# Tuning an antibody Fv against a Bacillota prophage protein

Target prophage protein, possibly a single domain: MLKTNKSITLTGYSIIENKQVAYMNATISTDGGNVGSVTRSIQNQELYNANKVEVRADMDAFDKQLYAIEDELVGGATSEA

Starting Fv: VH: EVQLVQSGAEVKKPGASVKVSCKASGYALTAHHLHWVRQAPGQGLEWIGGINPADGETVYRRKFQGRVTMTADTSTSTVYMELSSLRSEDTAVYYCAREEFLKGLDVWGQGTLVTVSS VL: DVQVTQSPSSLSASVGDRVTITCRSSQSVQNENGNELLSWYLHKPGKAPQLLIYEADVRESGVPDRFSGSGSGTDFTLTISSLQPEDFATYYCMQSNDSPWTFGQGTKVEIK

Predicted structure:
């Protein structure tokens, strides 16, 4: 018997001076539109400390994209990607 | 607009239980941990515990372990806190609050007064 | 548990005064990456607490620039450079590096 699960993984980076400064990752189930745990980490502390406004704006932009994906899946009801 | 809206005030007798709800809107409930904090009359803020709505995992402050249960209903974007075996010292305003990365608690519910009296 | 102690417990001040509140933790609130997981809140009776400062020294969006935070490790300070009528409230610091999360006991700022 074939059993399948489908999900979307969104991965994002905040890039400052061509370096990865922050990492974001989330998984969204396409079956129910549920966002799983969101992982965030700072990968370059010195550049984060000097650029907090831009890095946090990138994290906010990731969140907006994530919520838009969730809204489309819930609003689409039972739709498959 | 991110909001946390809590259920209304409760009056309870000692030994009873209370269940307070916290409905999230404007963000994905499962994207953030959610915490409960209370303030008894004349006292400071006291952290009770938190829940990850994505998987239901909880952490409780030791003094509440065994009396508190936090649950999440992702279908209604609502988190619940139930406190059992109520005592008069549990009289407090109970807040839910959203955890934001490296910030602590950035969005708070309006609070729910729970009064425990005979 | 990480104990967090505020000083003073209360103070009286006039509009325009500079106010300084200290917060001391029993152990470092710095995470493995060096982020100071200490935040400051304003709380008025009948209202929800409001985040003012996070990561020890970063103002939350919409918080006036008369509020500033400083410190590292175990010793932290909230400063209000010129007290306004709306600033009379109780202030709390909180550490969020270790479970359980712990608040200071609060500092009540009263009108003189």
């Amino acid at each position: 018997m074939l059993k399948t699960n489908k999900s979307i993984t969104l991965t994002g980076y905040s890039i400052i001076e061509n370096k990865q400064v922050a990492y974001m990752n989330a998984t969204i189930s396409t079956d129910g539109g549920n966002v799983g745990s969101v992982t965030r980490s700072i990968q370059n502390q010195e550049l984060y400390n000097a650029n907090k406004v831009e890095v946090r704006a990138d994290m906010d932009a990731f969140d907006k994209q994530l919520y838009a994906i969730e809204d489309e899946l819930v609003g689409g009801a039972t739709s498959e990607a | 607009e991110v909001q946390l809206v809590q259920s209304g005030a409760e009056v309870k007798k000692p030994g009873a239980s209370v269940k307070v709800s916290c409905k999230a809107s404007g963000y994905a409930l499962t994207a953030h941990h959610l915490h409960w904090v209370r303030q008894a009359p004349g006292q400071g803020l006291e952290w009770i515990g938190g829940i990850n709505p994505a998987d239901g995992e909880t952490v409780y402050r030791r003094k509440f372990q065994g009396r508190v249960t936090m649950t999440a209903d992702t279908s209604t974007s609502t988190v619940y806190m139930e406190l059992s075996s109520l005592r008069s010292e549990d009289t407090a305003v109970y807040y839910c609050a959203r955890e934001e990365f490296l910030k602590g608690l950035d969005v708070w519910g309006q609070g729910t007064l729970v009064t425990v009296s005979s | 548990d990480v104990q967090v102690t505020q000083s003073p417990s209360s103070l009286s001040a006039s509009v325009g005064d500079r106010v300084t509140i200290t917060c001391r933790s029993s152990q470092s609130v710095q995470n493995e990456n060096g982020n100071e997981l200490l935040s400051w809140y304003l709380h008025k009776p009948g209202k929800a607490p409001q985040l003012l400062i996070y990561e020890a020294d970063v103002r939350e969006s919409g918080v006036p620039d008369r509020f500033s935070g400083s410190g590292s490790g175990t010793d932290f300070t909230l400063t209000i450079s010129s007290l306004q009528p709306e600033d009379f409230a109780t202030y709390y610091c909180m550490q969020s590096n270790d479970s359980p999360w712990t608040f200071g006991q609060g500092t009540k700022v009263e009108i003189k």

The site on the target combined a loop (N34 to V38), a short strand (R40 to I42) and helical residues from Q45 to E70, including basic K52 and R56. Numbering is sequential along each chain, not by an antibody scheme. All structures and outcomes here were computed, not measured in a lab.

## 1. Heavy-chain A28V, light-chain D98E

Heavy-chain A28, in CDR-H1, rested against target V35 and Y67; light-chain D98 had no stable contact. Predicted binding improved over the start, and this variant became the baseline. Valine also reached target E70, while the new glutamate stayed unengaged. Extra packing is the likelier explanation, though neither mutation was tested alone.

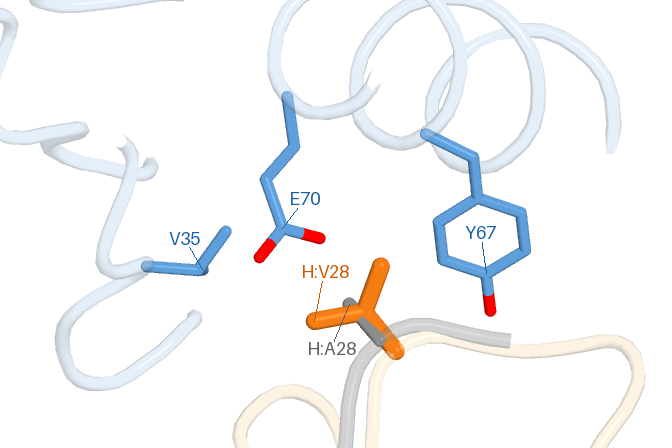
Heavy-chain A28V, old side chain gray and new orange, with target V35, Y67 and E70 in blue. Throughout, dashed lines are the polar contacts of just the one model drawn; the description keeps to bonds found in a majority of the models.

## 2. Heavy-chain R98G, light-chain D57E

Heavy-chain R98 grazed target Y67, and light-chain D57 formed a salt bridge with target K52. Modelled binding was far worse than the baseline's. No reliable complex emerged. Glycine may have loosened CDR-H3, or the longer acid may have fitted poorly.

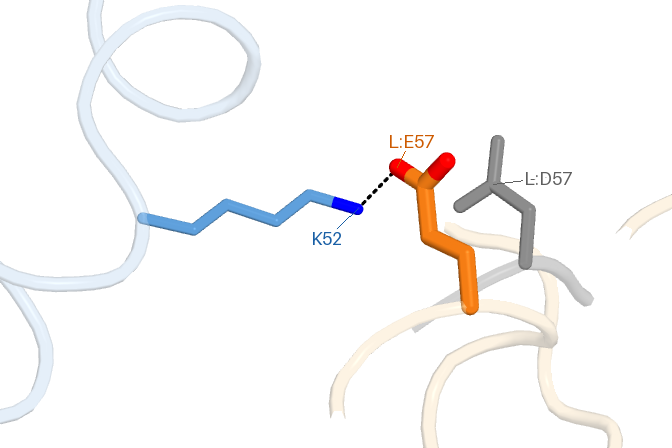
Light-chain D57E beside target K52.

## 3. Heavy-chain F101D, light-chain N33Y and Y54Q

Heavy-chain F101, in CDR-H3, lay against target R40, S41, I42 and M59, with a backbone hydrogen bond to R56. Light-chain N33 brushed target I42 and Q45, and light-chain Y54 hydrogen-bonded to target R56. The result was a large loss of predicted affinity. The Fv could not be placed reliably, plausibly because both aromatic rings had supplied important packing.

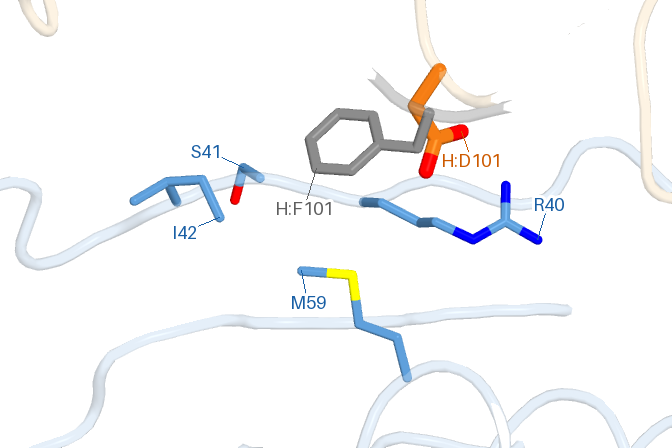
Heavy-chain F101D overlaid on the baseline pose, with target R40, S41, I42 and M59.

## 4. Heavy-chain N52Q and F101E

Heavy-chain N52 skimmed target S37, while heavy-chain F101 bridged the target's strand and helix. This variant was predicted to bind far less tightly. Its placement was uncertain. A carboxylate is costly to bury beside nonpolar target I42 and M59, although the glutamine could also have contributed.

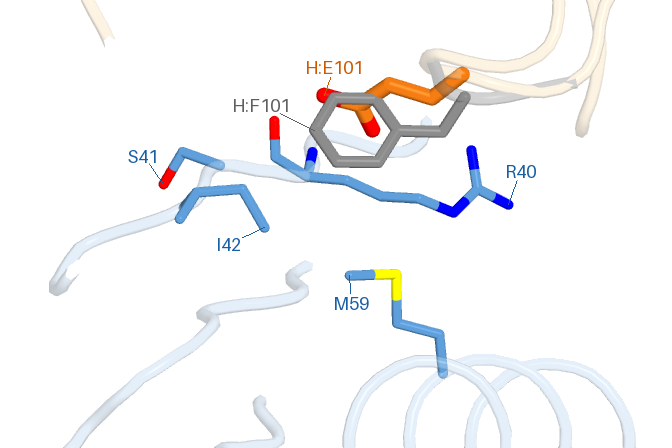
Heavy-chain F101E overlaid on the baseline pose, with target R40, S41, I42 and M59.

## 5. Heavy-chain A31Q

Heavy-chain A31, in CDR-H1, made glancing contact with target V38 and R40. Adding A31Q was expected to make binding much weaker. This mutation alone left no convincing docked structure, suggesting too little room for a longer, polar side chain.

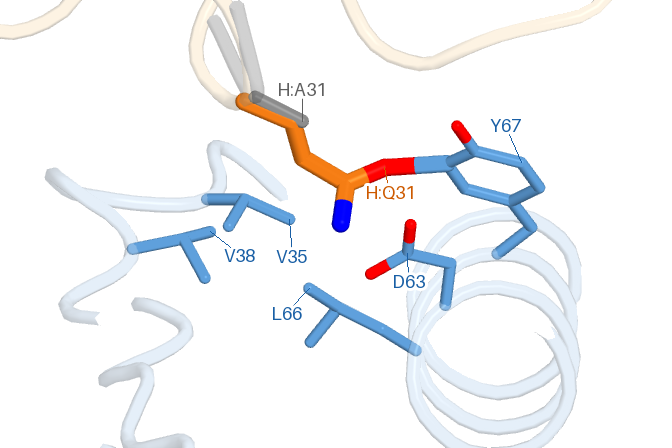
Heavy-chain A31Q with target V35, V38, D63, L66 and Y67.

## 6. Heavy-chain T30S and L102D, light-chain E55D

Heavy-chain T30 hydrogen-bonded to the target V35 backbone, and heavy-chain L102 leaned on target I42 and Y48. Light-chain E55 hydrogen-bonded to target Y48 and formed salt bridges with K52 and R56. Computed binding weakened sharply. No dependable structure resulted. Putting a charge where leucine met nonpolar surface is the main suspect, as the other mutations were conservative.

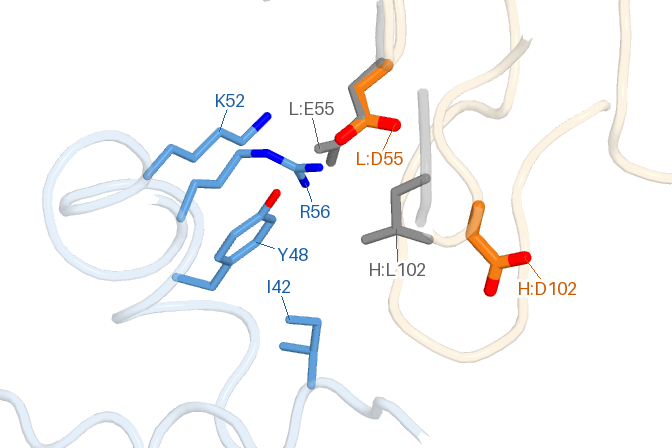
Light-chain E55D and heavy-chain L102D overlaid on the baseline pose, with target I42, Y48, K52 and R56.

## 7. Heavy-chain F101W

Heavy-chain F101 occupied the patch around target I42 and M59. With tryptophan there, predicted binding was worse. The larger ring kept the same partners, but neighbouring heavy-chain L102 lost contact with target Y48. The extra bulk probably shifted the loop.

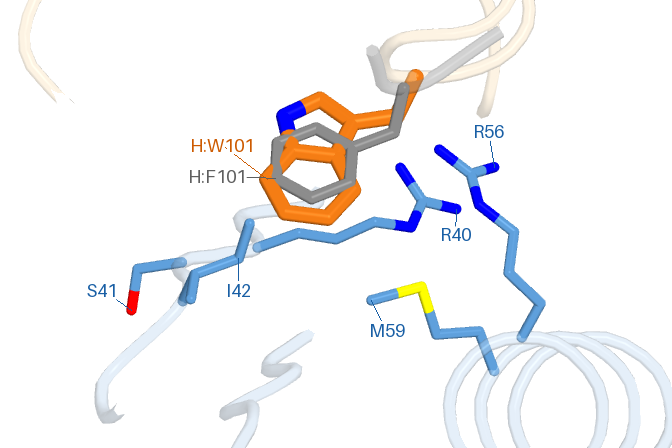
Heavy-chain F101W with target R40, S41, I42, R56 and M59.

## 8. Heavy-chain D55N and D106G, light-chain N31D

None of these CDR residues touched the target consistently. The variant gained predicted affinity and became the baseline. The replacements made no lasting contacts either, but heavy-chain E100 lost both a salt bridge with target R56 and a repulsive approach to target D63. That trade may have helped, though the contacts do not clearly explain the gain.

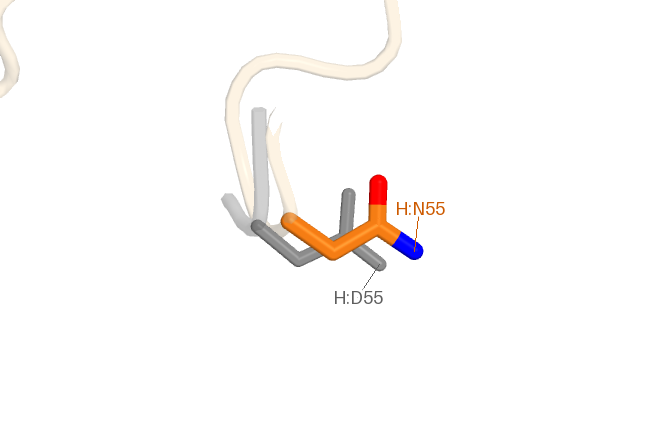
Heavy-chain D55N, with no target residue close enough to draw.

## 9. Light-chain Y54F and E55D

Light-chain Y54, a framework residue, packed and hydrogen-bonded against target R56; light-chain E55 engaged target Y48, K52 and R56. The variant was predicted to bind about as tightly, so the baseline stayed. Phenylalanine kept the packing, while the shorter acid reached only target K52. Contacts around CDR-H1 also rearranged, with heavy-chain T30 switching from the target V35 backbone to that of G36. New packing by heavy-chain V2 and A31 may have offset the losses.

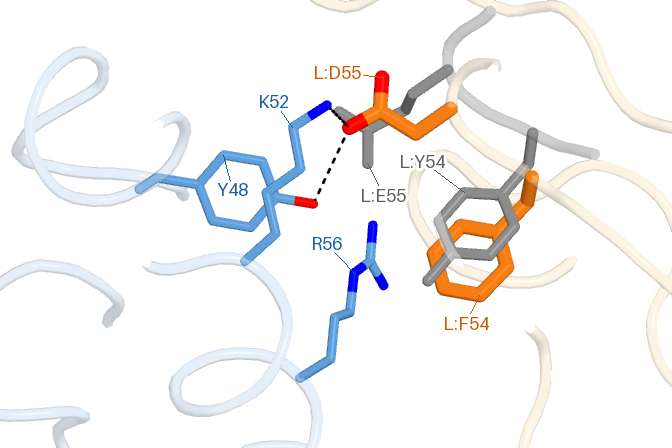
Light-chain E55D and Y54F with target Y48, K52 and R56.

## 10. Heavy-chain T30E, light-chain N35T and E55D

Heavy-chain T30 bonded to the target V35 backbone, light-chain N35 to target Q45, and light-chain E55 to target Y48, K52 and R56. These mutations were expected to weaken binding greatly. The complex could not be modelled convincingly. Since E55D had been tolerated alongside Y54F, disrupted hydrogen bonds at the other positions seem likelier causes.

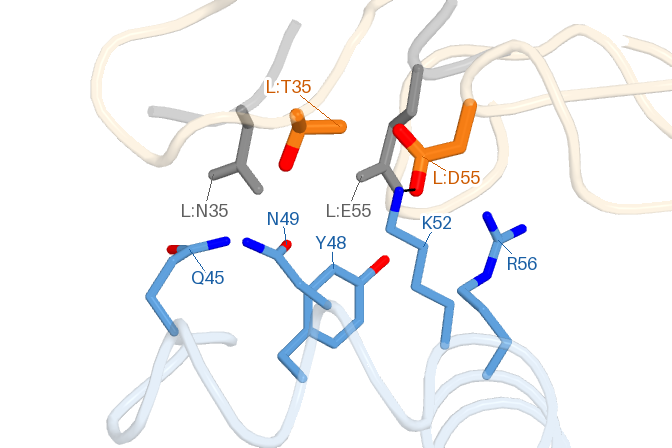
Light-chain E55D and N35T with target Q45, Y48, N49, K52 and R56.

## 11. Heavy-chain T30D and N52H

Heavy-chain T30 and N52 met the target loop at V35 and, lightly, S37. Predicted binding weakened relative to the baseline. Aspartate kept the backbone hydrogen bond and rested against target V35, but histidine found no regular partner and heavy-chain F101 lost target S41. Either mutation could have disturbed the fit along the loop and strand.

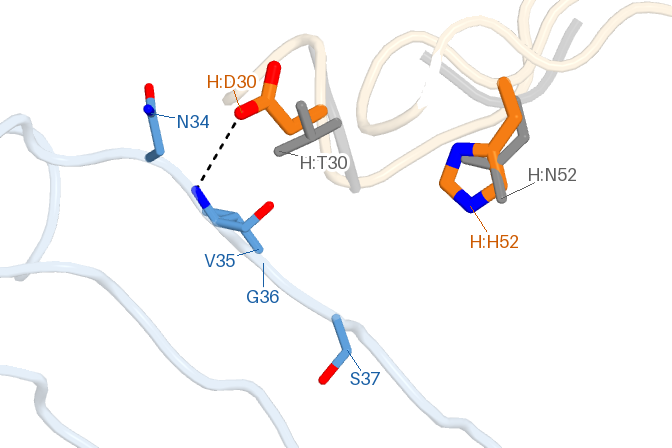
Heavy-chain T30D and N52H with target N34, V35, G36 and S37.

## 12. Heavy-chain A31W, light-chain N35Q

Heavy-chain A31 made a backbone hydrogen bond with target R40, and light-chain N35 bonded to target Q45. Computed binding was judged far worse. No trustworthy arrangement was found. Crowding at heavy-chain 31 would agree with A31Q, though lengthening the light-chain amide may also have hurt.

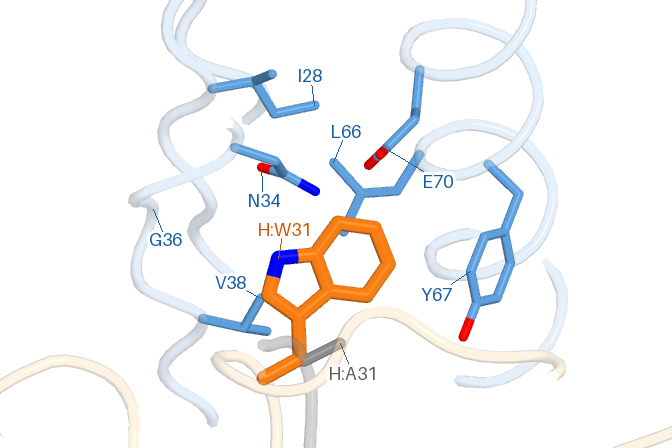
Heavy-chain A31W with target I28, N34, G36, V38, L66, Y67 and E70.

## 13. Heavy-chain V28A, light-chain V58F and W101Y

Heavy-chain V28 contacted target V35, Y67 and E70, light-chain V58 met target K52, and light-chain W101 had no consistent partner. The outcome was a loss of predicted affinity. Phenylalanine added target V53 and heavy-chain A31 gained target V38, but the alanine at heavy-chain 28 no longer reached target E70. This fits valine being useful there, without isolating its effect.

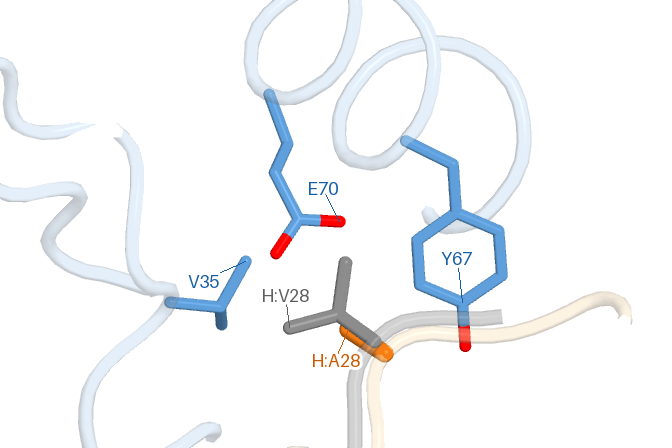
Heavy-chain V28A with target V35, Y67 and E70.

## 14. Heavy-chain V28A, light-chain N35L and E36D

Heavy-chain V28 sat against target V35, Y67 and E70. In CDR-L1, light-chain N35 bonded to target Q45, while light-chain E36 was unengaged. The variant was predicted to bind much less tightly. Alanine again lost target E70, and leucine exchanged the hydrogen bond for contact with target Y48. Heavy-chain L102 gained target I42 and light-chain D57 paired with target K52, apparently without compensating. The lost hydrogen bond may explain the steeper drop than in variant 13.

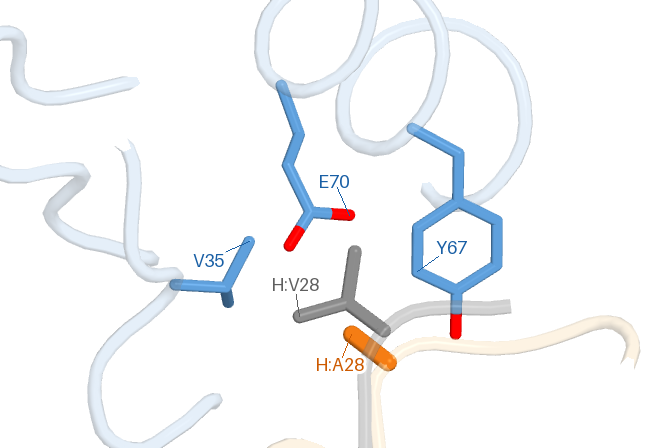
Heavy-chain V28A beside target V35, Y67 and E70.

## 15. Heavy-chain R98M and L102H

Heavy-chain R98 just reached target Y67, and heavy-chain L102 lay against target Y48. These mutations were expected to leave binding about the same and were not kept. Methionine had no stable contact, and histidine only brushed target I42 and R56. Neither original side chain seemed essential, so any earlier harm at these positions may have reflected glycine's flexibility and aspartate's charge.

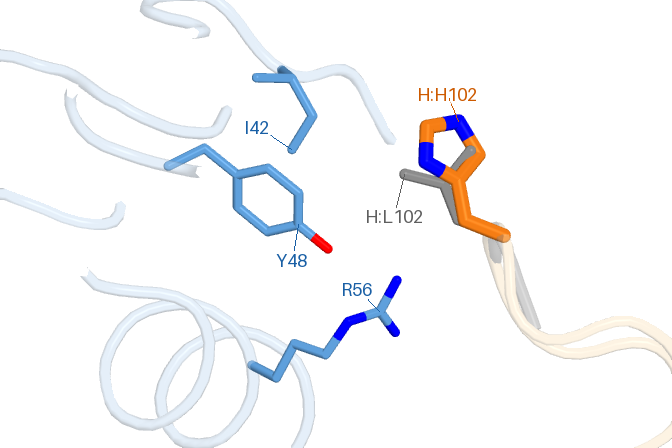
Heavy-chain L102H with target I42, Y48 and R56.

## 16. Heavy-chain H33P

Heavy-chain H33, in CDR-H1, had no persistent target contact. Predicted binding improved, and the mutation was kept. Proline had no such contact either, so direct interactions do not explain the gain. Its restricted backbone may have steadied the preceding residues, which did meet the target.

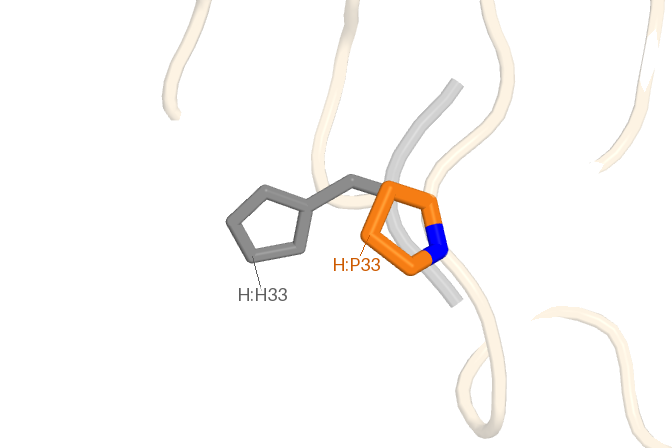
Heavy-chain H33P, with no target residue near enough to show.

## The final design and what this target wants

Variant 16 was the best overall: VH: EVQLVQSGAEVKKPGASVKVSCKASGYVLTAHPLHWVRQAPGQGLEWIGGINPANGETVYRRKFQGRVTMTADTSTSTVYMELSSLRSEDTAVYYCAREEFLKGLGVWGQGTLVTVSS VL: DVQVTQSPSSLSASVGDRVTITCRSSQSVQDENGNELLSWYLHKPGKAPQLLIYEADVRESGVPDRFSGSGSGTDFTLTISSLQPEDFATYYCMQSNESPWTFGQGTKVEIK

It carried heavy-chain A28V, H33P, D55N and D106G, plus light-chain N31D and D98E. Its predicted binding was far better than the starting design's, with moderate confidence in the modelled interface.

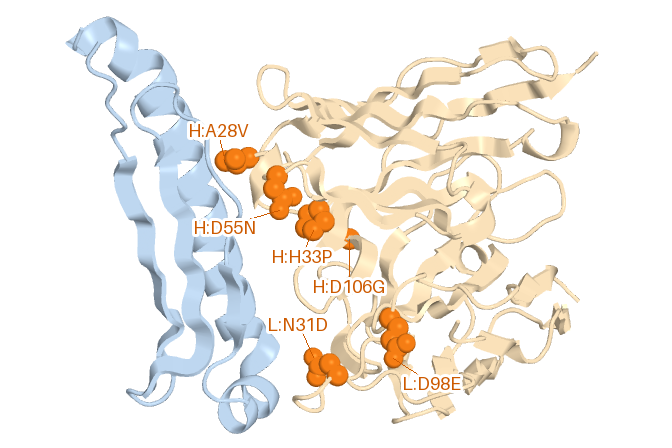
The final complex, target pale blue and binder pale orange, with side chains changed from the start as orange spheres.

On the heavy chain, the predictions favored phenylalanine at 101, against target R40, I42 and M59. In CDR-H1 they favored valine at 28, against target V35, L66, Y67 and E70, along with threonine at 30 for the target backbone, a small alanine at 31 and proline at 33.

On the light chain, they favored asparagine at 35 for target Q45, an aromatic ring at 54 against target R56, and an acid at 55 facing the basic patch around target K52.

The clearest things to avoid were glutamine at heavy-chain 31 and tryptophan at heavy-chain 101, each of which weakened predicted binding alone. Acids at heavy-chain 30, 101 or 102, tryptophan at heavy-chain 31, glycine at heavy-chain 98 and replacements of light-chain N35 also fared poorly, though always alongside other mutations.